# Reading a minibinder's interface with a Sphaerobacter antioxidant protein

The binder covers a surface made of a helix near the target's C-terminus, neighbouring strands and several loops, where aromatic side chains lie among charged ones. The target is the alkyl hydroperoxide reductase/thiol specific antioxidant/Mal allergen protein from Sphaerobacter, possibly a single domain of it. All structures and binding effects here are computed, not measured.

Target: MTTTDTKRHAIPGRGDQIDYFTATGSDGETIRTRDYYMRRNLALVFSHGPDCAACRDLLRGLARQYAAARAEDGQVIAVVAGEPAAAEALRHDLDLPFPVVADADLAVHARFGLVEDGAPLAAIFVTDRYGTIYDASVADATHQMMAPEEVPGWLEFVACEC

Starting 86-residue minibinder: MIRIRRADLFDAERLAARNPGWTVMRLEDRPGVAFLEDPAGNDVALKLDRRPDGVYLSVLIRRAGSTEPRIFTVPLAPDEEVRIEV

Computed backbone of the complex, before any changes:
């Protein structure tokens, strides 16, 4: 018995650099997170499937915070554990103003250690423009995690590199 | 409460010695950025900001169990000790 063989990737935390990725957006366009390297601070959001009510509330909250996040030179990118059509329906239903990745096979979730027993975990990572994580929050079984209202403050904190 | 001098943000041992009871972390590749966490789970992030008109300390405080961080910036003179209520 070895506990290490049950993990594919460790969930990154404060001080780690995110694993940059290229993925298909819910609208079919290519999303390349490396395009933000040296350009935008990131709030990278991972959700459960598109029917999870708590994740829908989280994403709706992030939509409300998006103007404030952009004012701090930030970008929000959501990774939704679902098929492209369902992720795109979610994006339209919630009027999400930020890019949405459709992660049907959980490949992106898995790269961030966010697959447990075949199921996706929800999380938020806030990074500077070099991809270094300043805060990481993973939802617990009750969906407790960083509130979307905290995101602009972290992006403000990170953004002042004069 | 925590106590900060400008040089502490470049030396985790100095920052820790000035703030007994807090665990200190600096980011390896980000000079002037540090974090403090106490046993209750209160989290404080600190960053030096060099501006045309001087050096400032940017502060983010997240109290254990809170979803509303306090964020503010104060000037930080070279020989000044700033005291921050958590």
């Amino acid at each position: 018995m070895t506990t290490t063989d049950t993990k594919r990737h460790a969930i990154p935390g404060r001080g780690d650099q995110i694993d940059y990725f290229t993925a298909t957006g819910s609208d079919g366009e290519t999303i390349r997170t490396r395009d933000y390297y040296m350009r935008r601070n990131l709030a990278l959001v991972f959700s459960h499937g598109p029917d999870c009510a708590a994740c829908r509330d989280l994403l709706r909250g992030l939509a409300r915070q998006y103007a404030a996040a952009r004012a701090e030179d930030g970008q929000v990118i959501a990774v939704v554990a679902g098929e492209p059509a369902a992720a795109e329906a979610l994006r339209h239903d919630l009027d999400l103003p930020f890019p949405v990745v459709a992660d049907a096979d959980l490949a992106v979730h898995a790269r961030f250690g966010l697959v447990e027993d075949g199921a996706p975990l929800a999380a938020i990572f806030v990074t500077d423009r070099y991809g270094t994580i300043y805060d990481a929050s993973v939802a617990d079984a009750t969906h407790q995690m960083m509130a979307p209202e905290e995101v602009p403050g972290w992006l403000e904190f990170v953004a002042c590199e004069c | 409460m925590i106590r900060i001098r400008r040089a502490d943000l470049f030396d985790a041992e100095r920052l820790a010695a000035r703030n007994p009871g807090w665990t200190v972390m600096r980011l390896e590749d980000r000079p002037g950025v540090a974090f403090l966490e106490d046993p209750a789970g209160n989290d404080v992030a600190l960053k030096l900001d060099r501006r045309p008109d001087g050096v400032y300390l940017s502060v983010l405080i997240r109290r254990a169990g809170s979803t509303e961080p306090r964020i503010f910036t104060v000037p930080l003179a070279p020989d000044e000790e700033v005291r921050i209520e958590v």

Swaps always refer to the binder, and each variant is built on, and compared with, the best design so far.

## 1. K47R

The predicted binding call for K47R is no change. On binder strand 4, Lys47 rests against the target's Phe157 and hydrogen-bonds to its backbone. Arginine does both and also reaches the backbone of target Ala159, without evident benefit. Lysine stays.

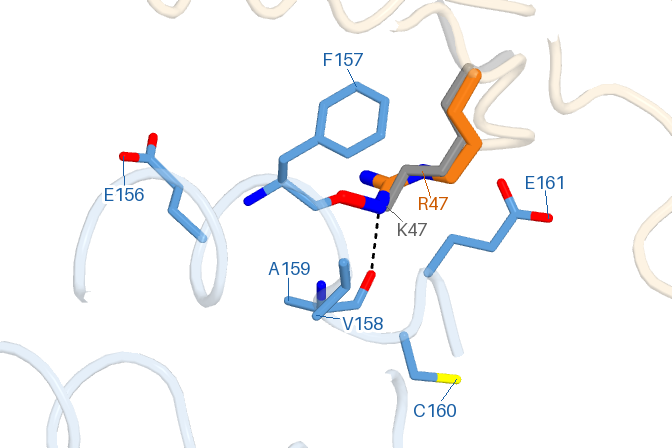
K47R near target Phe157 and Ala159, with the old side chain gray, the new one orange and target residues blue. Here and below, any dashes link polar atoms that lie close in one sampled model; the text goes by what most predictions agree on, which may be fewer bonds.

## 2. F35M, R51E, L60I, R62E

Following these swaps, the complex is predicted to be far less stable, and the binder cannot be placed reliably. Binder Phe35 and Leu60 normally meet the target's Trp154, while Arg51 is peripheral. Reversing the charge of binder Arg62 sacrifices salt bridges to target Asp135 and Glu150, though no single swap can be blamed.

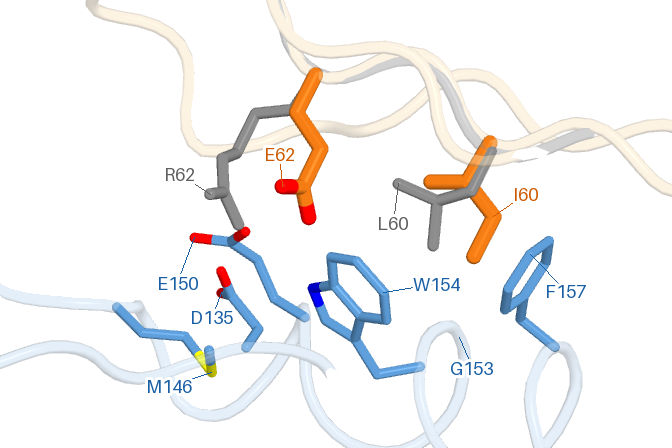
R62E and L60I laid onto the earlier pose, near target Asp135, Glu150, Trp154 and Phe157.

## 3. R50F, P69R

With R50F and P69R, predicted binding is equivalent. The binder's new Phe50 only grazes target Cys162. Its loop residue Arg69 keeps proline's contact with target Glu150 and adds a hydrogen bond to the Glu149 backbone. Neither swap is retained.

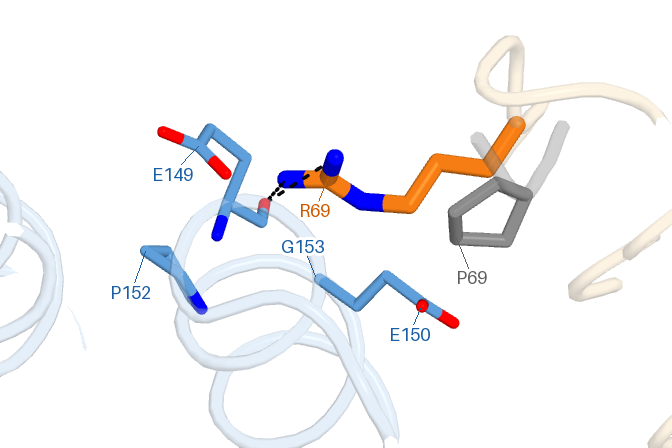
P69R beside target Glu149 and Glu150.

## 4. F35E, K47M, L60M, I71Q

The complex bearing these swaps is likely far looser, with no trustworthy pose. Glu35 puts a charge where the binder's phenylalanine met target Tyr134 and Trp154, and Met47 cannot donate lysine's hydrogen bond. Either could hurt, as could altering the binder's Leu60 and Ile71 against the target helix.

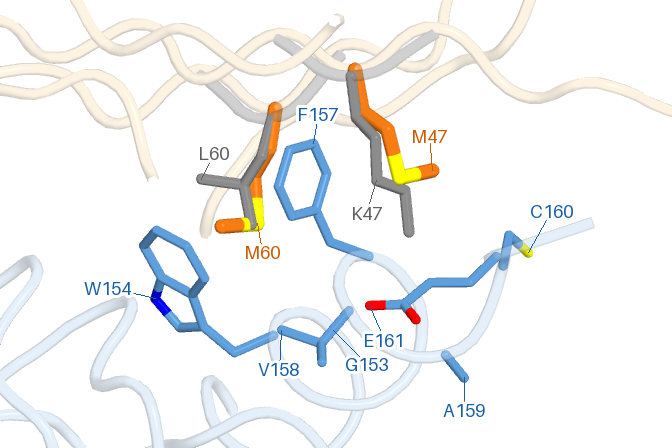
K47M and L60M laid onto the earlier pose, near target Trp154 and Phe157.

## 5. D43R, A45F

The predicted call for this pair is a large loss, and the binder's placement becomes uncertain. Binder Asp43 forms a salt bridge with target Arg14, which arginine would repel. Binder Ala45 sits against target Trp154 and Phe157, where a ring may not fit.

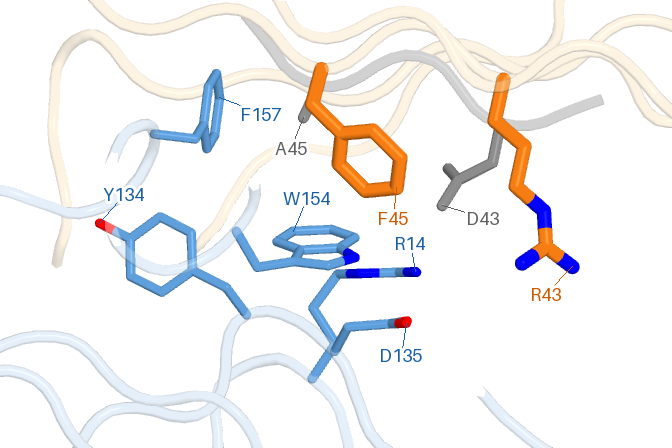
A45F and D43R near target Arg14, Trp154 and Phe157.

## 6. M25F, F35R, D43E, A45Q

Following these swaps, the modelled complex is far less stable and has no dependable arrangement. Binder positions 25, 35 and 43 all contact target Arg14, so Arg35 would bring like charges together. Gln45 also puts a larger, polar group against the target's aromatic rings. Their separate effects are unknown.

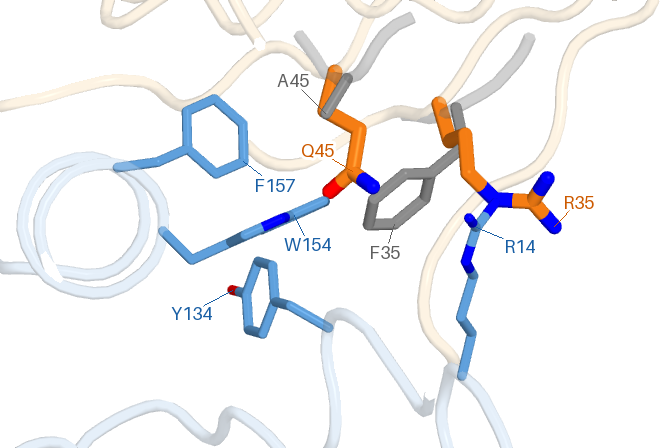
F35R and A45Q near target Arg14, Tyr134, Trp154 and Phe157.

## 7. D49A, R51K

With D49A and R51K, predicted binding is better, and both are carried forward. Binder position 49 brushes target Glu161 before and after, while position 51 shifts its light contact from Cys162 to Glu161. Removing an acid near a glutamate may ease repulsion, but such faint contacts explain little.

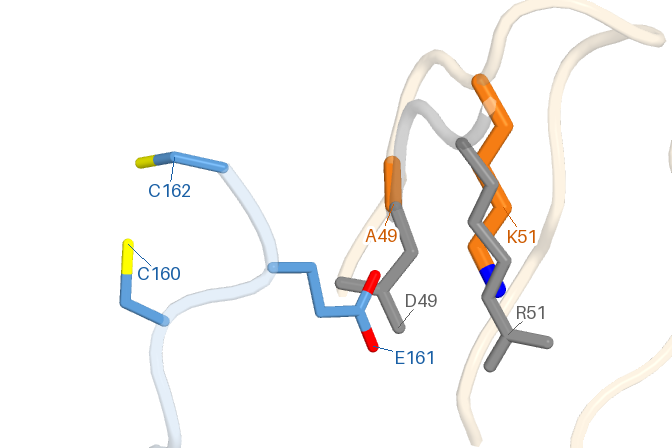
D49A and R51K near target Glu161 and Cys162.

## 8. A45M, K47V, L60N, T67V

The complex with these swaps is likely far looser, and no reliable pose emerges. Binder positions 45, 47 and 60 all lie against target Phe157. The variant adds bulk at the first, removes a hydrogen-bond donor at the second and makes the third polar, any of which could matter. It also alters the binder loop touching target Ala147.

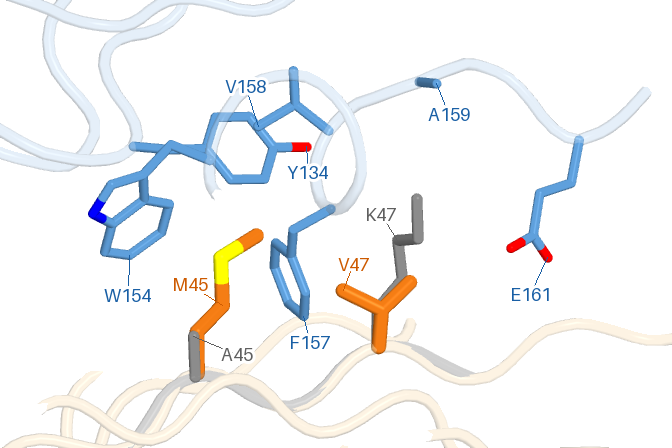
K47V and A45M laid onto the earlier pose, near target Trp154 and Phe157.

## 9. P69L

The predicted call for P69L is a gain. Binder Pro69 contacts only target Glu150, whereas leucine also reaches Gly153 and Trp154, and binder Ile71 picks up target Glu156. Glycine leaves an open spot on the helix, which leucine plausibly covers with nonpolar surface. Leu69 is kept.

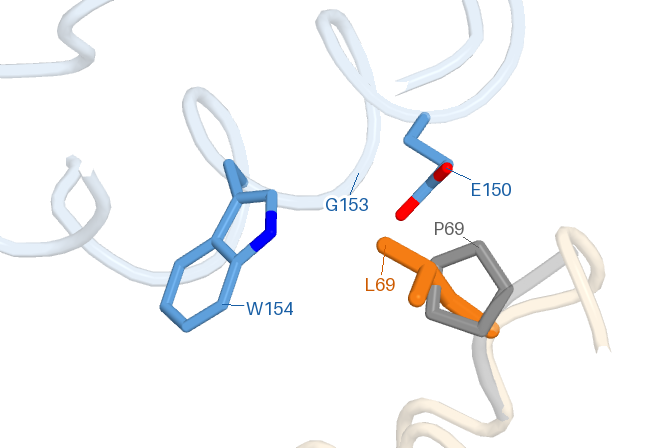
P69L against target Glu150, Gly153 and Trp154.

## 10. R30K, F35Y, D43E, L60N

Following these swaps, the complex is predicted to be far less stable. Binder Lys30 keeps the salt bridge to target Asp128 but loses arginine's Tyr130 contact and Thr132 hydrogen bond. Binder Tyr35 bonds to the target's Tyr134 backbone but no longer lies against Trp154.

Glu43 and Asn60 keep their target partners, although asparagine is a polar substitute beside aromatic rings. Even mild-looking swaps can be costly together.

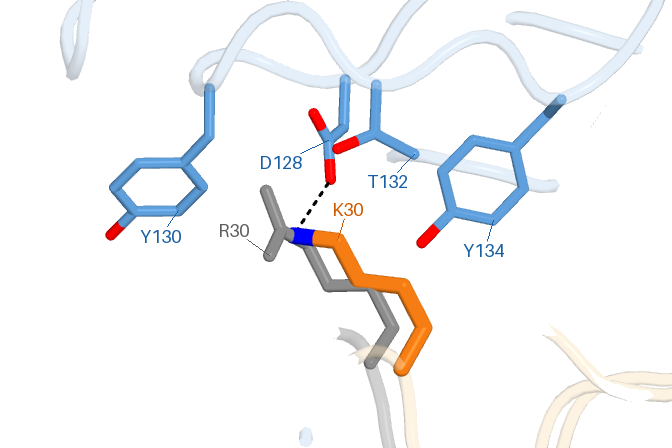
R30K near target Asp128, Tyr130, Thr132 and Tyr134.

## 11. I4V, M25E

With I4V and M25E, predicted binding is worse. Binder position 4 has no lasting target contact in either form. Glu25 keeps methionine's contact with target Arg14 and adds a salt bridge, but binder Asp43 loses its own bridge to that arginine. The charge pair is thus traded, and the contacts leave the decline unexplained.

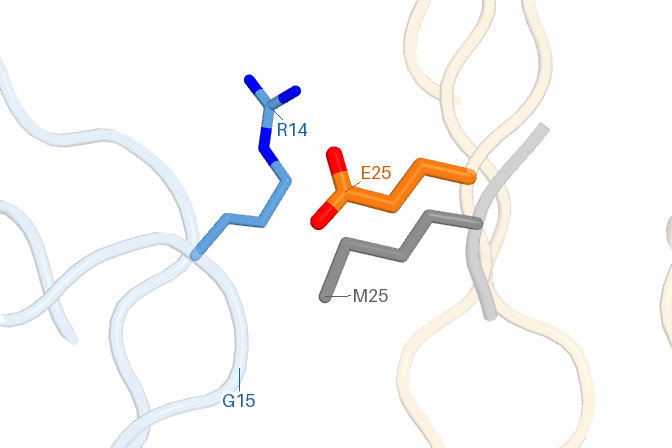
M25E beside target Arg14 and Gly15.

## 12. L69Y

The complex bearing L69Y is likely looser. Tyrosine hydrogen-bonds to the backbone of target Gly153 but gives up leucine's contact with Trp154, while binder Ile71 shifts from Gly153 to Phe157. The ring seems to fit this spot less well, so leucine stays.

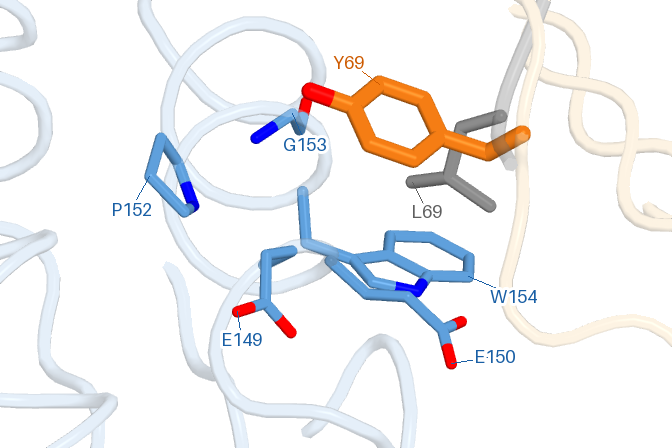
L69Y near target Glu150, Gly153 and Trp154.

## 13. R26L, D29P

The predicted call for this pair is no change. Binder position 26 remains without a steady target partner. Pro29 skims target Gly15 and Thr132, which binder Leu27 now also contacts. This extra contact at the rim brings no clear benefit, and neither swap is kept.

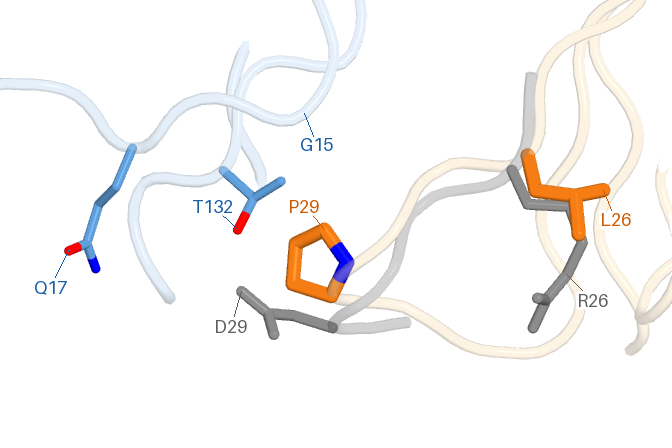
D29P and R26L near target Gly15 and Thr132.

## 14. M25E, S58G, T67H, I71V

Following these swaps, the complex is predicted to be more stable, and all are carried forward. Binder His67 keeps threonine's contact with target Ala147 and adds packing and a hydrogen bond with Glu150. Binder Val71 adds target Phe157 to its Gly153 and Glu156 contacts, while Gly58 largely withdraws from that ring.

Binder Glu25 again takes over the Arg14 salt bridge from Asp43. Since M25E also appears in a losing variant, the other swaps may supply the gain, but none is tested alone.

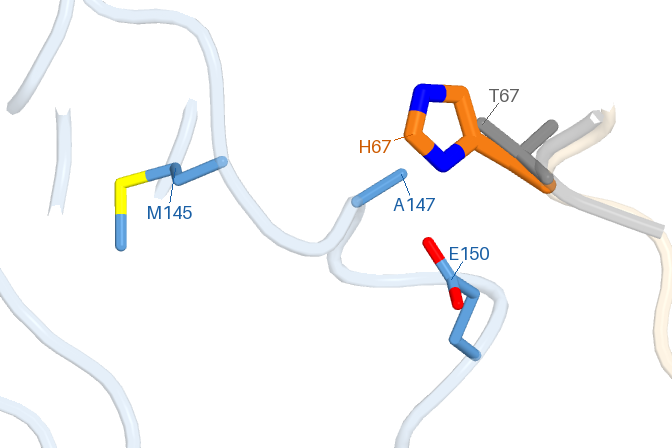
T67H near target Met145, Ala147 and Glu150.

## 15. A45I

With A45I, predicted binding is far worse. Isoleucine still touches target Trp154 and Phe157, but other binder residues lose packing: Phe35 with Trp154, Leu27 with Tyr134 and Glu25 with Arg14. The branched side chain probably acts as a wedge, which fits the poor showing of every variant that enlarges Ala45.

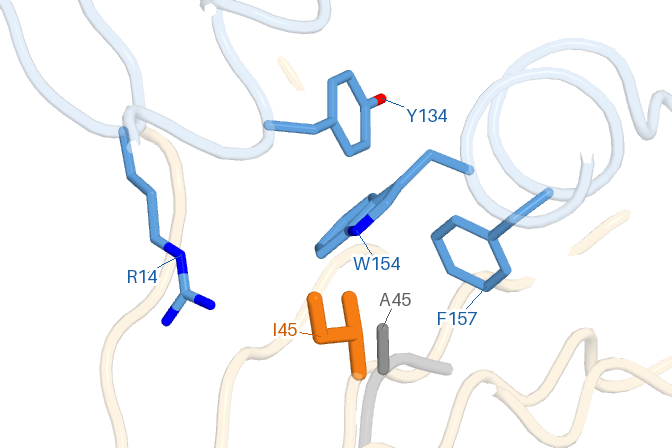
A45I among target Arg14, Tyr134, Trp154 and Phe157.

## 16. E25D, L48F, G58N, L60I

The complex with these swaps is likely far looser. The binder's shorter Asp25 loses target Arg14, and its His67 loses the Ala147 contact and Glu150 hydrogen bond. Binder Asn58 meets target Phe157, Ile60 still touches Trp154 and Phe157, and Phe48 makes no steady contact. Lost polar bonds may contribute, but the cause is not isolated.

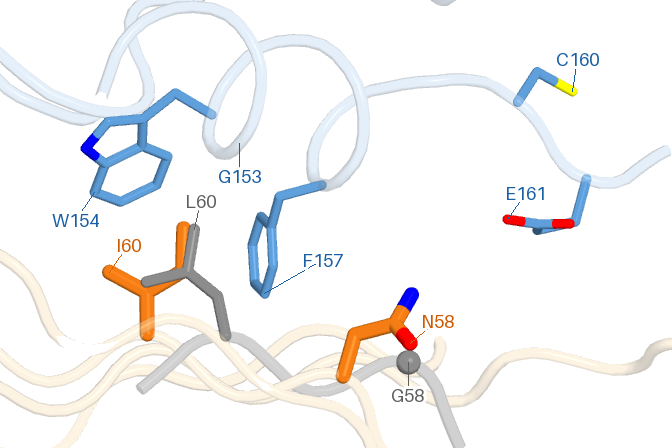
L60I and G58N near target Trp154 and Phe157.

## 17. L60Y

The predicted call for L60Y is a large loss. On binder strand 5, leucine spans target Trp154 and Phe157, whereas tyrosine holds only Phe157. Binder Arg30 also loses target Tyr130. Leucine's shape and nonpolar character probably both suit this site, since every variant replacing it fares badly.

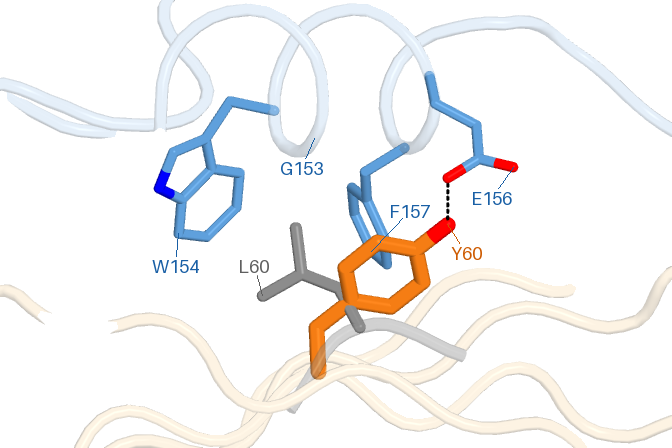
L60Y near target Trp154 and Phe157.

## What this target wants from a binder

The best design overall is variant 14, which carries M25E, D49A, R51K, S58G, T67H, P69L and I71V. It is predicted to bind far better than the start, with a confidently modelled interface.

Final design: MIRIRRADLFDAERLAARNPGWTVERLEDRPGVAFLEDPAGNDVALKLARKPDGVYLGVLIRRAGSHELRVFTVPLAPDEEVRIEV

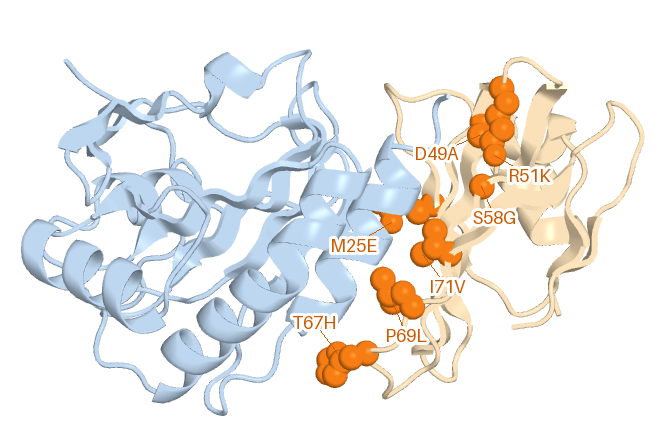
The final complex, with the target pale blue, the binder pale orange and side chains that differ from the start as orange spheres.

The predictions favor a close nonpolar fit around the target's Tyr134, Trp154 and Phe157. Single swaps give the firmest evidence: a small alanine at binder position 45 and leucines at 60 and 69. Binder Phe35 also appears important, though it is only changed alongside other residues. The binder's Leu27 and Val33 cover Tyr134, and its Val71 lies along the helix.

Around this core, the favored design has polar side chains that reach specific target partners: Glu25 to Arg14, Arg30 to Asp128 and Thr132, His67 to Glu150, and Lys47 to the backbone around Phe157, where arginine does about as well.

The predictions argue against bulk at binder position 45, tyrosine at 60 or 69 and, less directly, charged or polar replacements in the core. An added hydrogen bond or salt bridge is no guarantee of a gain, and every modelled variant that loses a contact with target Trp154 fares worse.